# Editing a minibinder against a DUF1579 domain-containing protein

The binder covered a patch of β-strands and bordering loops on a DUF1579 domain-containing protein from Pseudomonadota. The strands offered aromatic and aliphatic side chains and an arginine, while the loops supplied small residues and scattered charges.

Target sequence: MAASWLLVFSLAASAVPPVAEPAVTPASAPACSATEHRQFDFWAGDWVVTRPDTGAELGRNTISHAAGACLLREHWRGGSGFEGHSLNAYDRRRGAWMQVWVGADGVVLRLEGGLRDGAMVLEGELPQASGGVQRQRITWTPAADGSVTQHWQVSDDDGGSWRTSFLGVYRRAGAAGEADQARGEPGSGEGAPKP

Starting minibinder, 81 residues: MNDDIKPENLKFIKKEIKGDKTVYTLYDKKKDDLVVVTSKKGSEVAGAIIYERDKKGKFEPSGKVYEDFDIEDLEEIVKRR

The predicted pose of the binder on its target:
Amino acid sequence: MAASWLLVFSLAASAVPPVAEPAVTPASAPACSATEHRQFDFWAGDWVVTRPDTGAELGRNTISHAAGACLLREHWRGGSGFEGHSLNAYDRRRGAWMQVWVGADGVVLRLEGGLRDGAMVLEGELPQASGGVQRQRITWTPAADGSVTQHWQVSDDDGGSWRTSFLGVYRRAGAAGEADQARGEPGSGEGAPKP
Amino acid sequence: MNDDIKPENLKFIKKEIKGDKTVYTLYDKKKDDLVVVTSKKGSEVAGAIIYERDKKGKFEPSGKVYEDFDIEDLEEIVKRR
């Protein structure tokens, strides 16, 4: 019998697994670094928002990263002087994007959803002062030229029919002013839209 | 264009000038709503905030805000009073 019958009671066969030494690993990834956290990055930037059928300026919108990469913060400035803010985040525990909007009229809107066919789709409900509930659906659709279309629809019949409340096309404001739209390039400072 | 506001149903109530803004209070008698329209100098459109009655009859913001209220419609409503 060869002395090569080492009764190494094979570490792999142990009934009590060995306590592994903690591996030296790279520093943990920054918070909010999963693929889902980047899904709305196409909306980040400084924007001029126009009505698609007339080209009329509806307002300007600034969407900034905050809280590291965990939050998108919106500041809407309408042509009339109306303004509003929103906070947007991917809620990993719920597996959904959320938005909370507060307008200068004092109304609070809560939305949630996610990517659907390359567009961000957020939905919510707004109780009406007269009673009942209006459903809300907002869709942000990125285009290859770096523009974004925002389509806000509402339903008063629990989704049986929908009507447009807002339709705007976002184009990036230029570094010293608005870029020539014929060039089609986005402004500096944000990443490409995600599919 | 917004399906909730029909200019032919709007009655002019009052106008207030606030710096570079003019604020129009309109009443929609079909819906029993107030429509507060703000026109800002240099803007191609006006903004409308819709107020609806609550259960106590007080006007409260509805959450309906339209950033594309047509200036020509606004002028017609005021002229028609």
């Amino acid at each position: 019998m060869a002395a090569s019958w080492l009764l190494v009671f094979s570490l792999a066969a142990s009934a009590v697994p060995p306590v592994a030494e903690p591996a030296v690993t790279p520093a943990s990834a920054p918070a909010c670094s999963a693929t889902e956290h980047r899904q709305f990055d196409f909306w980040a930037g400084d924007w001029v928002v126009t009505r698609p059928d007339t080209g009329a300026e509806l307002g300007r919108n600034t969407i900034s990263h905050a809280a590291g990469a965990c939050l998108l913060r919106e500041h809407w400035r309408g042509g009339s002087g109306f303004e509003g803010h929103s906070l947007n985040a991917y809620d990993r525990r719920r597996g959904a994007w959320m938005q909370v909007w507060v307008g200068a009229d004092g109304v609070v809107l809560r939305l949630e959803g996610g990517l659907r066919d390359g567009a961000m789709v957020l939905e919510g409900e707004l109780p009406q002062a007269s009673g009942g509930v209006q459903r809300q659906r907002i869709t942000w659709t990125p285009a290859a030229d770096g523009s974004v279309t925002q389509h806000w629809q509402v339903s008063d019949d629990d989704g049986g029919s929908w009507r447009t409340s807002f339709l705007g096309v976002y184009r990036r404001a230029g570094a010293a002013g608005e870029a020539d739209q014929a060039r089609g390039e986005p402004g500096s400072g944000e990443g490409a839209p995600k599919p | 264009m917004n399906d909730d506001i029909k200019p032919e149903n709007l009655k002019f109530i009052k106008k207030e000038i606030k710096g570079d803004k003019t604020v129009y209070t309109l009443y929609d008698k079909k819906k029993d709503d107030l429509v507060v329209v703000t026109s800002k100098k240099g803007s191609e459109v006006a903004g409308a905030i819709i107020y609806e009655r609550d259960k106590k009859g007080k006007f409260e913001p509805s959450g309906k805000v339209y950033e594309d209220f047509d200036i020509e419609d606004l002028e017609e409503i005021v002229k028609r009073r």

At the start, binder I49, V65 and E67 lay against target F82, and E67 also hydrogen-bonded to target W76 and S80. Binder V45 met target L58, and binder D4 formed a salt bridge with target R163. All structures and binding outcomes here were computed, not measured.

## Candidate 1: I71K

I71K gave a better predicted binder and was kept. Neither side chain at this position in the binder's helix made a lasting contact with the target, so the contacts did not explain the gain.

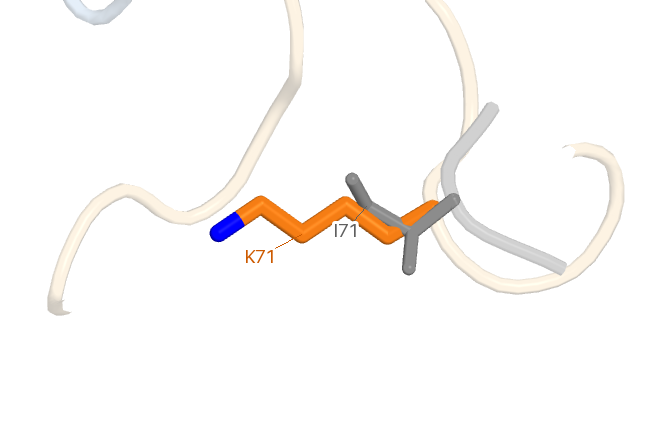
Binder edit I71K, with the old side chain gray and the new one orange; target residues, blue in close-ups, are too distant to appear. Here and below, any dashes link polar atoms that lie close in one sampled model; the discussion ignores those that don't recur across predictions.

## Candidate 2: A46S

A46S came out far behind in the prediction and was dropped. The alanine, in a binder loop, had only grazed target S80, yet with serine the binder could not be placed reliably. The loop may have been unable to accommodate an added hydroxyl.

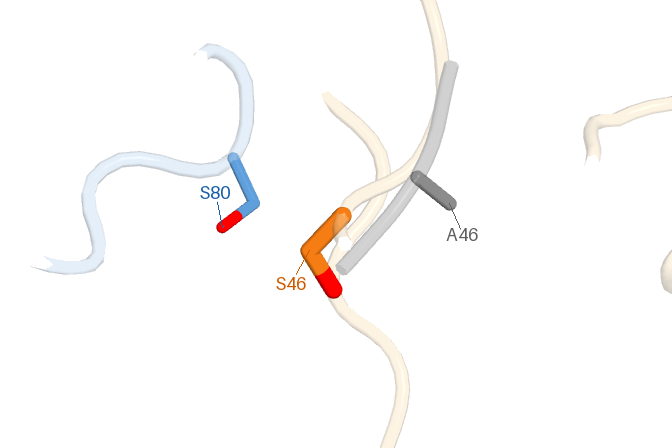
A46S near target S80, with the variant laid onto the earlier design's pose.

## Candidate 3: S43V

S43V made a poorer predicted binder and was discarded. The loop serine had brushed target G79 and S80, whereas valine rested against G79. Elsewhere, binder K40, V45 and E67 lost their respective contacts with target S80, L58 and F82, suggesting that the branched side chain shifted the binder's seating.

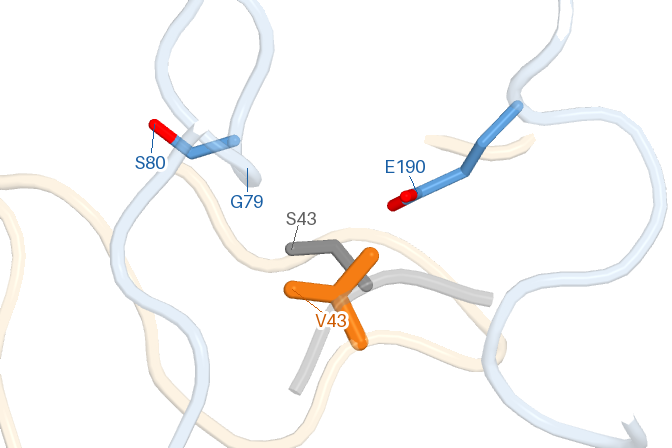
S43V with target G79, S80 and E190.

## Candidate 4: K64L

K64L came out ahead in the prediction and joined I71K in the best design so far. On the binder's sixth strand, lysine had held a positive charge near target R163. Leucine removed that charge and settled against target V154, plausibly trading repulsion for hydrophobic contact. Binder E52 also gained hydrogen bonds to target S130, and binder P61 met target D105, although binder E67 lost its bond to target S80.

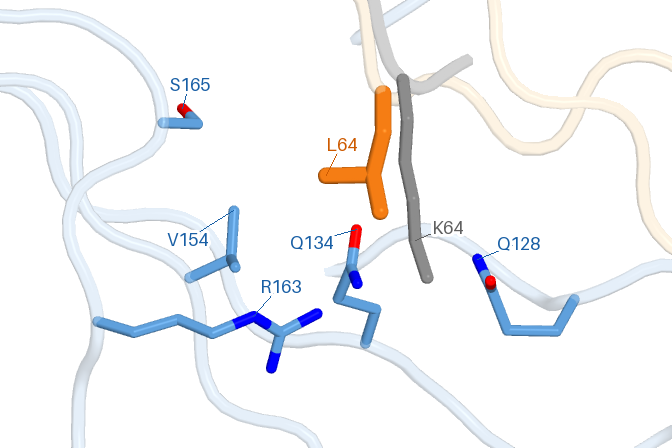
K64L with target Q128, Q134, V154, R163 and S165.

## Candidate 5: S43V

Repeated on the design carrying K64L, S43V left the prediction about level and was not kept. Valine touched target G79 but gave up serine's hydrogen bond to its backbone. A new bond from the backbone of binder G47 to target S80 may have offset this and other losses, including the contact of binder V45 with target L58. Valine helped in neither background.

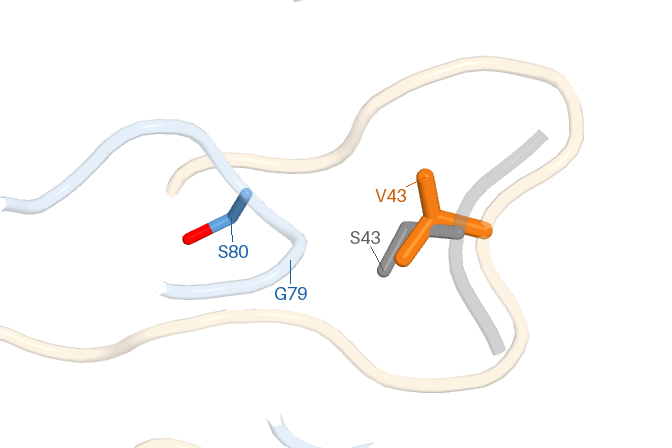
S43V beside target G79 and S80.

## Candidate 6: M1I

M1I made little difference to predicted binding and was set aside. The binder's first residue had only skimmed target T164, and isoleucine found no regular partner, so little seemed to depend on this side chain.

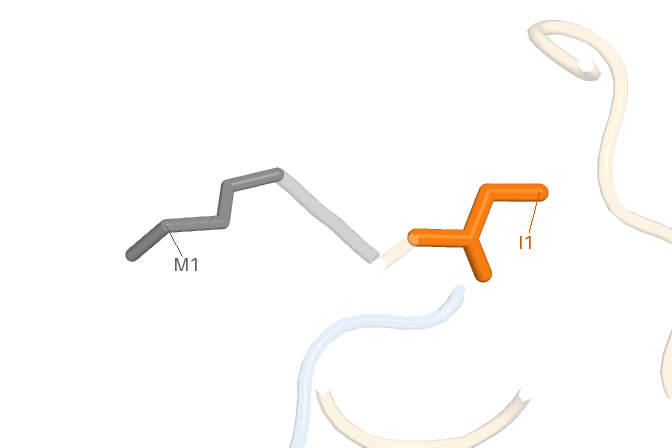
M1I, with the old binder laid onto the new pose and no target residue near enough to draw.

## Candidate 7: N2L

The prediction for N2L was about even with the best design so far, and asparagine stayed. Its faint contact with target T164 disappeared with leucine, as did the contact between binder P61 and target D105. The more hydrophobic terminal loop found nothing new to cover.

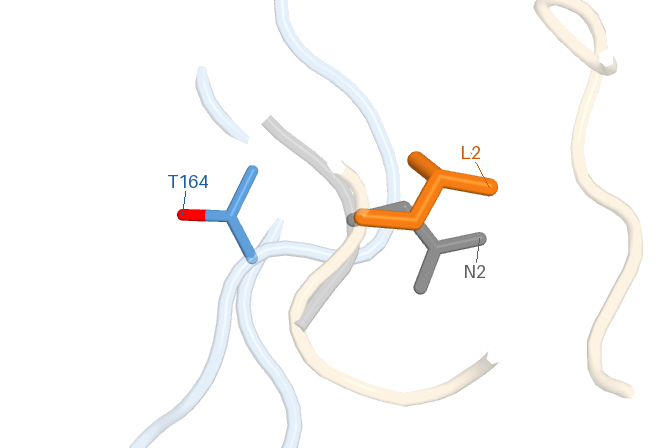
N2L near target T164.

## Candidate 8: K40R

K40R yielded a comparable predicted binder and was not adopted. On the binder's third strand, both residues lay against target S80, as suited an exchange of long, positive side chains. Binder E52 lost its hydrogen bond to the backbone of target S130 without evident cost.

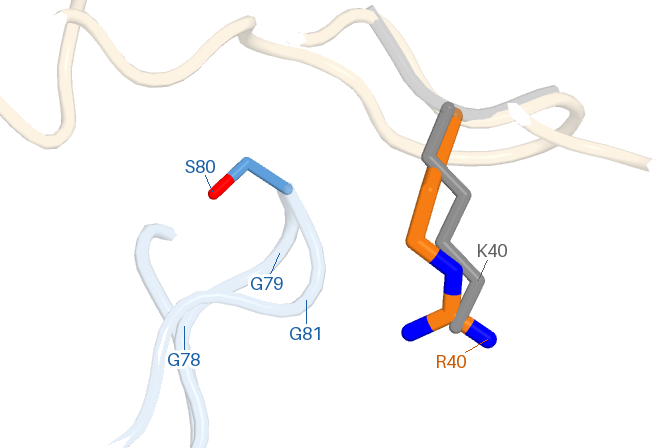
K40R with target G78, G79, S80 and G81.

## Candidate 9: E67L

E67L produced a far poorer predicted binder and was rejected. This loop glutamate had nestled against target W76, F82 and F166 while hydrogen-bonding to W76. With leucine, no dependable binding arrangement emerged. Aromatic surroundings can suit a hydrophobic residue, but tryptophan also carries a hydrogen-bond donor, and leucine's inability to accept that bond probably mattered.

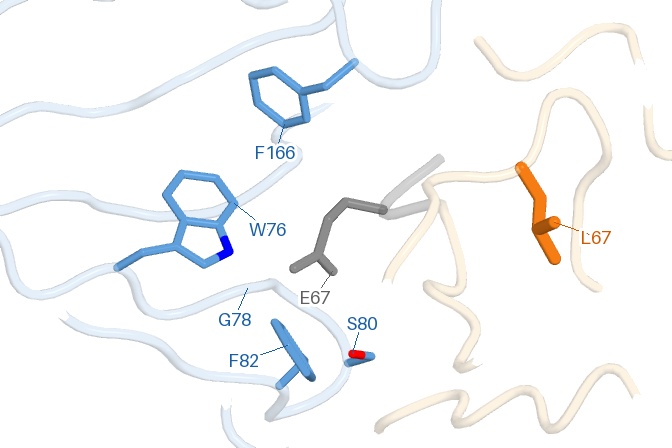
E67L laid onto the earlier design's pose, with target W76, G78, S80, F82 and F166.

## Candidate 10: Y66L

With Y66L the design fell behind in the prediction, so tyrosine stayed. From the sixth strand, it had leaned on target S165, while leucine made only glancing contact with target K194 and P195. Binder L64 also parted from target V154, suggesting that the broad ring helped position this strand.

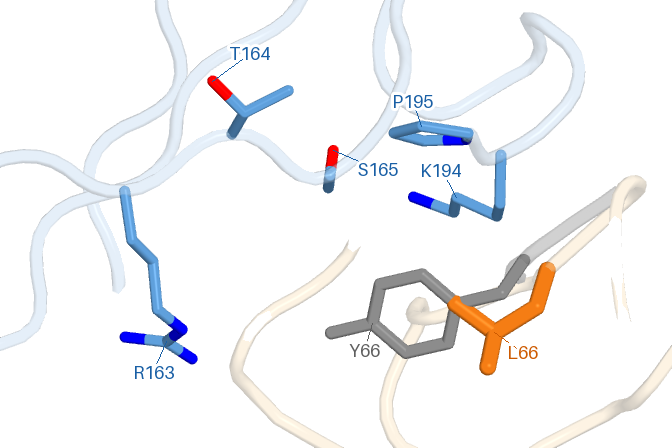
Y66L with target R163, T164, S165, K194 and P195.

## Candidate 11: K40R, D54R, Y66F and E67D

Together, K40R, D54R, Y66F and E67D came out far behind in the prediction and were dropped. Binder R40 and R54 preserved the contacts with target S80 and A129, but F66 scarcely reached target S165. Binder D67 lacked glutamate's hydrogen bond to target W76 and its close aromatic contacts. Binder E52 also lost its bonds to target S130, and binder E60 left target A129.

Aspartate may have been too short to reach W76 properly, which would fit the E67L result, but its effect was not isolated.

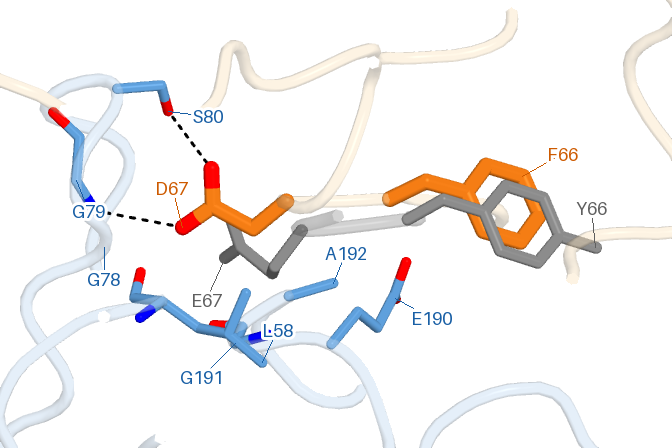
E67D and Y66F with target L58, G78 to S80, and E190 to A192.

## Candidate 12: E52R, R53Y, D54T and V65D

Combining E52R, R53Y, D54T and V65D gave a much poorer predicted binder, and none was retained. Binder positions 52 to 54, on the fourth strand, had faced the target loop at A129 and S130, while V65 had covered target F82. The variant's placement was too uncertain to assign contacts. Putting a carboxylate against F82 was a plausible cause, though the other edits could have contributed.

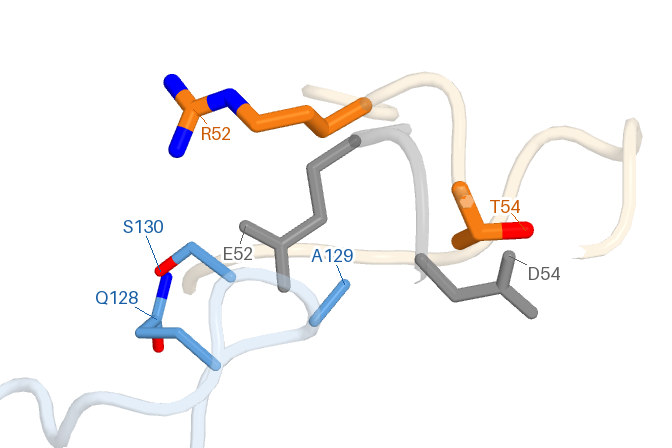
E52R and D54T with target Q128, A129 and S130.

## Candidate 13: E52Y

E52Y hardly moved the prediction and was not carried forward. Glutamate's hydrogen bonds to target A129 and S130 gave way to tyrosine lying against target Q128, which also gained a bond from the backbone of binder S62. Either the new contacts compensated, or the old ones had contributed little.

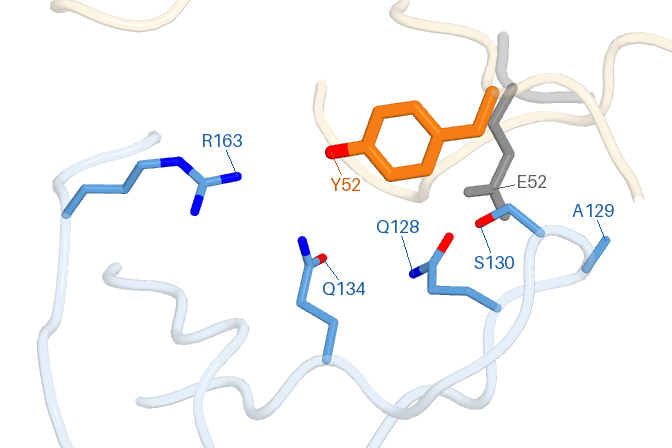
E52Y with target Q128, A129, S130, Q134 and R163.

## Candidate 14: F12Y, V45F, E52K and E75K

F12Y, V45F, E52K and E75K together came out ahead in the prediction, and all entered the best design so far. Where binder V45 had reached only target L58, phenylalanine spread from its loop across target R51, A56, E57 and L58. Binder positions 12 and 75 had no persistent target contact before or after, and K52 gave up glutamate's hydrogen bonds. Binder E44 shifted from target A56 to E57, binder T38 left target S80, and binder S43 lost its bond to target G79.

The ring's wider coverage was the most visible explanation, but no candidate tested V45F alone.

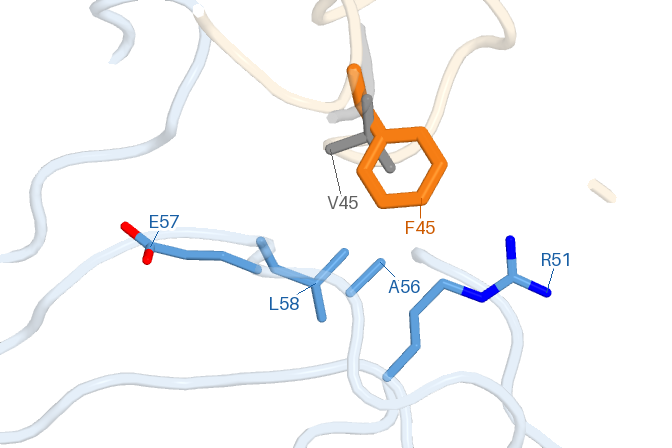
V45F with target R51, A56, E57 and L58.

## Candidate 15: K55L

K55L was neither a better nor a poorer predicted binder and was left out. Lysine and leucine in this binder loop both rested against target S130, suggesting that the contact did not need a charge.

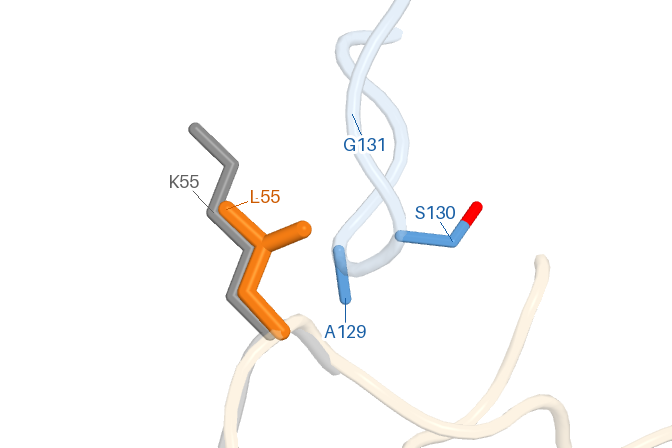
K55L beside target A129, S130 and G131.

## Candidate 16: K40R

On the updated design, K40R again finished about level in the prediction, and lysine remained. Arginine reproduced the contact with target S80, and its larger charged group found no additional partner.

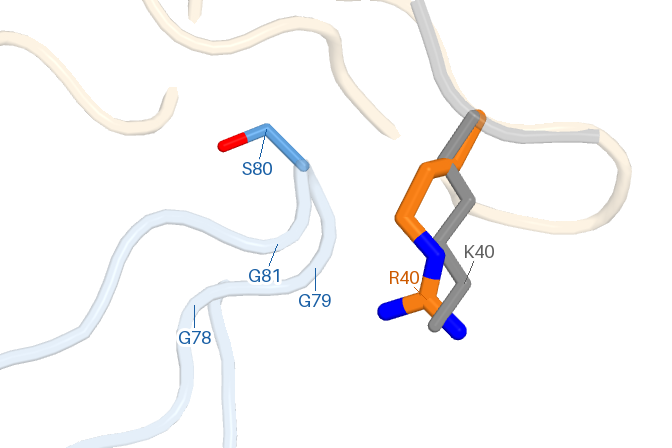
K40R beside target G78, G79, S80 and G81.

## Candidate 17: K55P

Predicted binding held roughly steady with K55P, which was not kept. Proline exchanged lysine's contact with target S130 for a light touch on A129, while the backbone of binder S62 gained a hydrogen bond to target Q128. As with leucine, the position appeared tolerant.

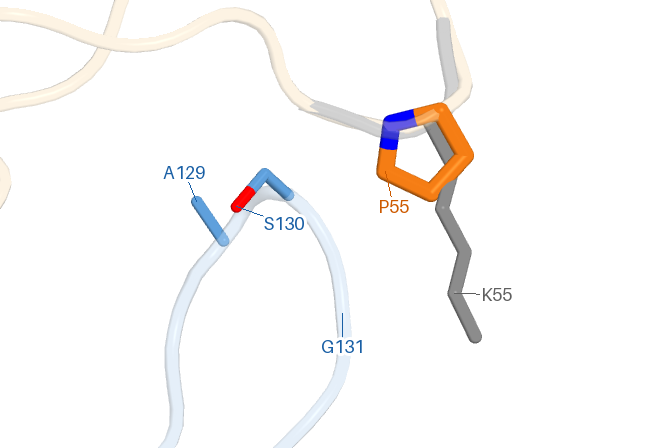
K55P with target A129, S130 and G131.

## Candidate 18: E44K

E44K brought no clear change in the prediction and was passed over. The loop glutamate had lain against target E57, whereas lysine lay against A56. Reversing the charge near an acidic target residue created no salt bridge.

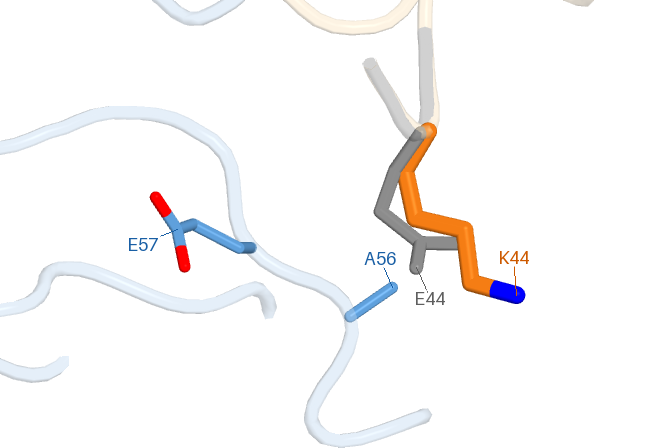
E44K with target A56 and E57.

## The resulting design

Candidate 14 was the best overall, carrying F12Y, V45F, E52K, K64L, I71K and E75K. It was a far better predicted binder than the starting design, and its interface was modelled with confidence.

Final sequence: MNDDIKPENLKYIKKEIKGDKTVYTLYDKKKDDLVVVTSKKGSEFAGAIIYKRDKKGKFEPSGLVYEDFDKEDLKEIVKRR

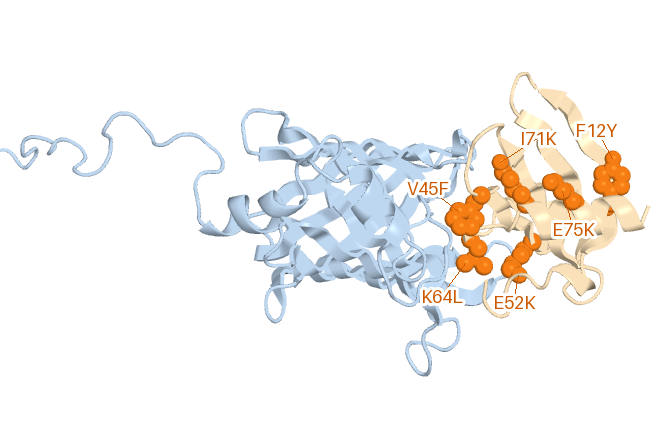
The whole final complex, with the target pale blue, the binder pale orange and side chains that differ from the start as orange spheres.

## What this target wants from a binder

The predictions favored glutamate at binder position 67, hydrogen-bonded to target W76 and lying against W76 and F82. Hydrophobic binder residues I49 and V65 also covered F82, although neither was edited alone. Tyrosine was preferred to leucine at binder position 66, where it finally met target G191 and A192, and alanine was strongly preferred to serine at 46.

Near target R163, the predictions favored leucine over lysine at binder position 64, while binder D4 supplied a salt bridge. Leucine's contact with target V154 was not among the final contacts, so removing the positive charge may have mattered more. Phenylalanine at binder position 45 covered target R51 and A56 to L58, with support only from a combined edit. Lysine was favored at binder position 71 for reasons the contacts did not reveal.

Binder positions 1, 2, 40, 44, 52 and 55 tolerated the single edits tried, without predicted gain. The predictions argued against serine at 46, leucine at 66 or 67, and a positive charge at 64, and offered no support for valine at 43. Aspartate at 65 or 67 also warranted caution, though each appeared only alongside other edits.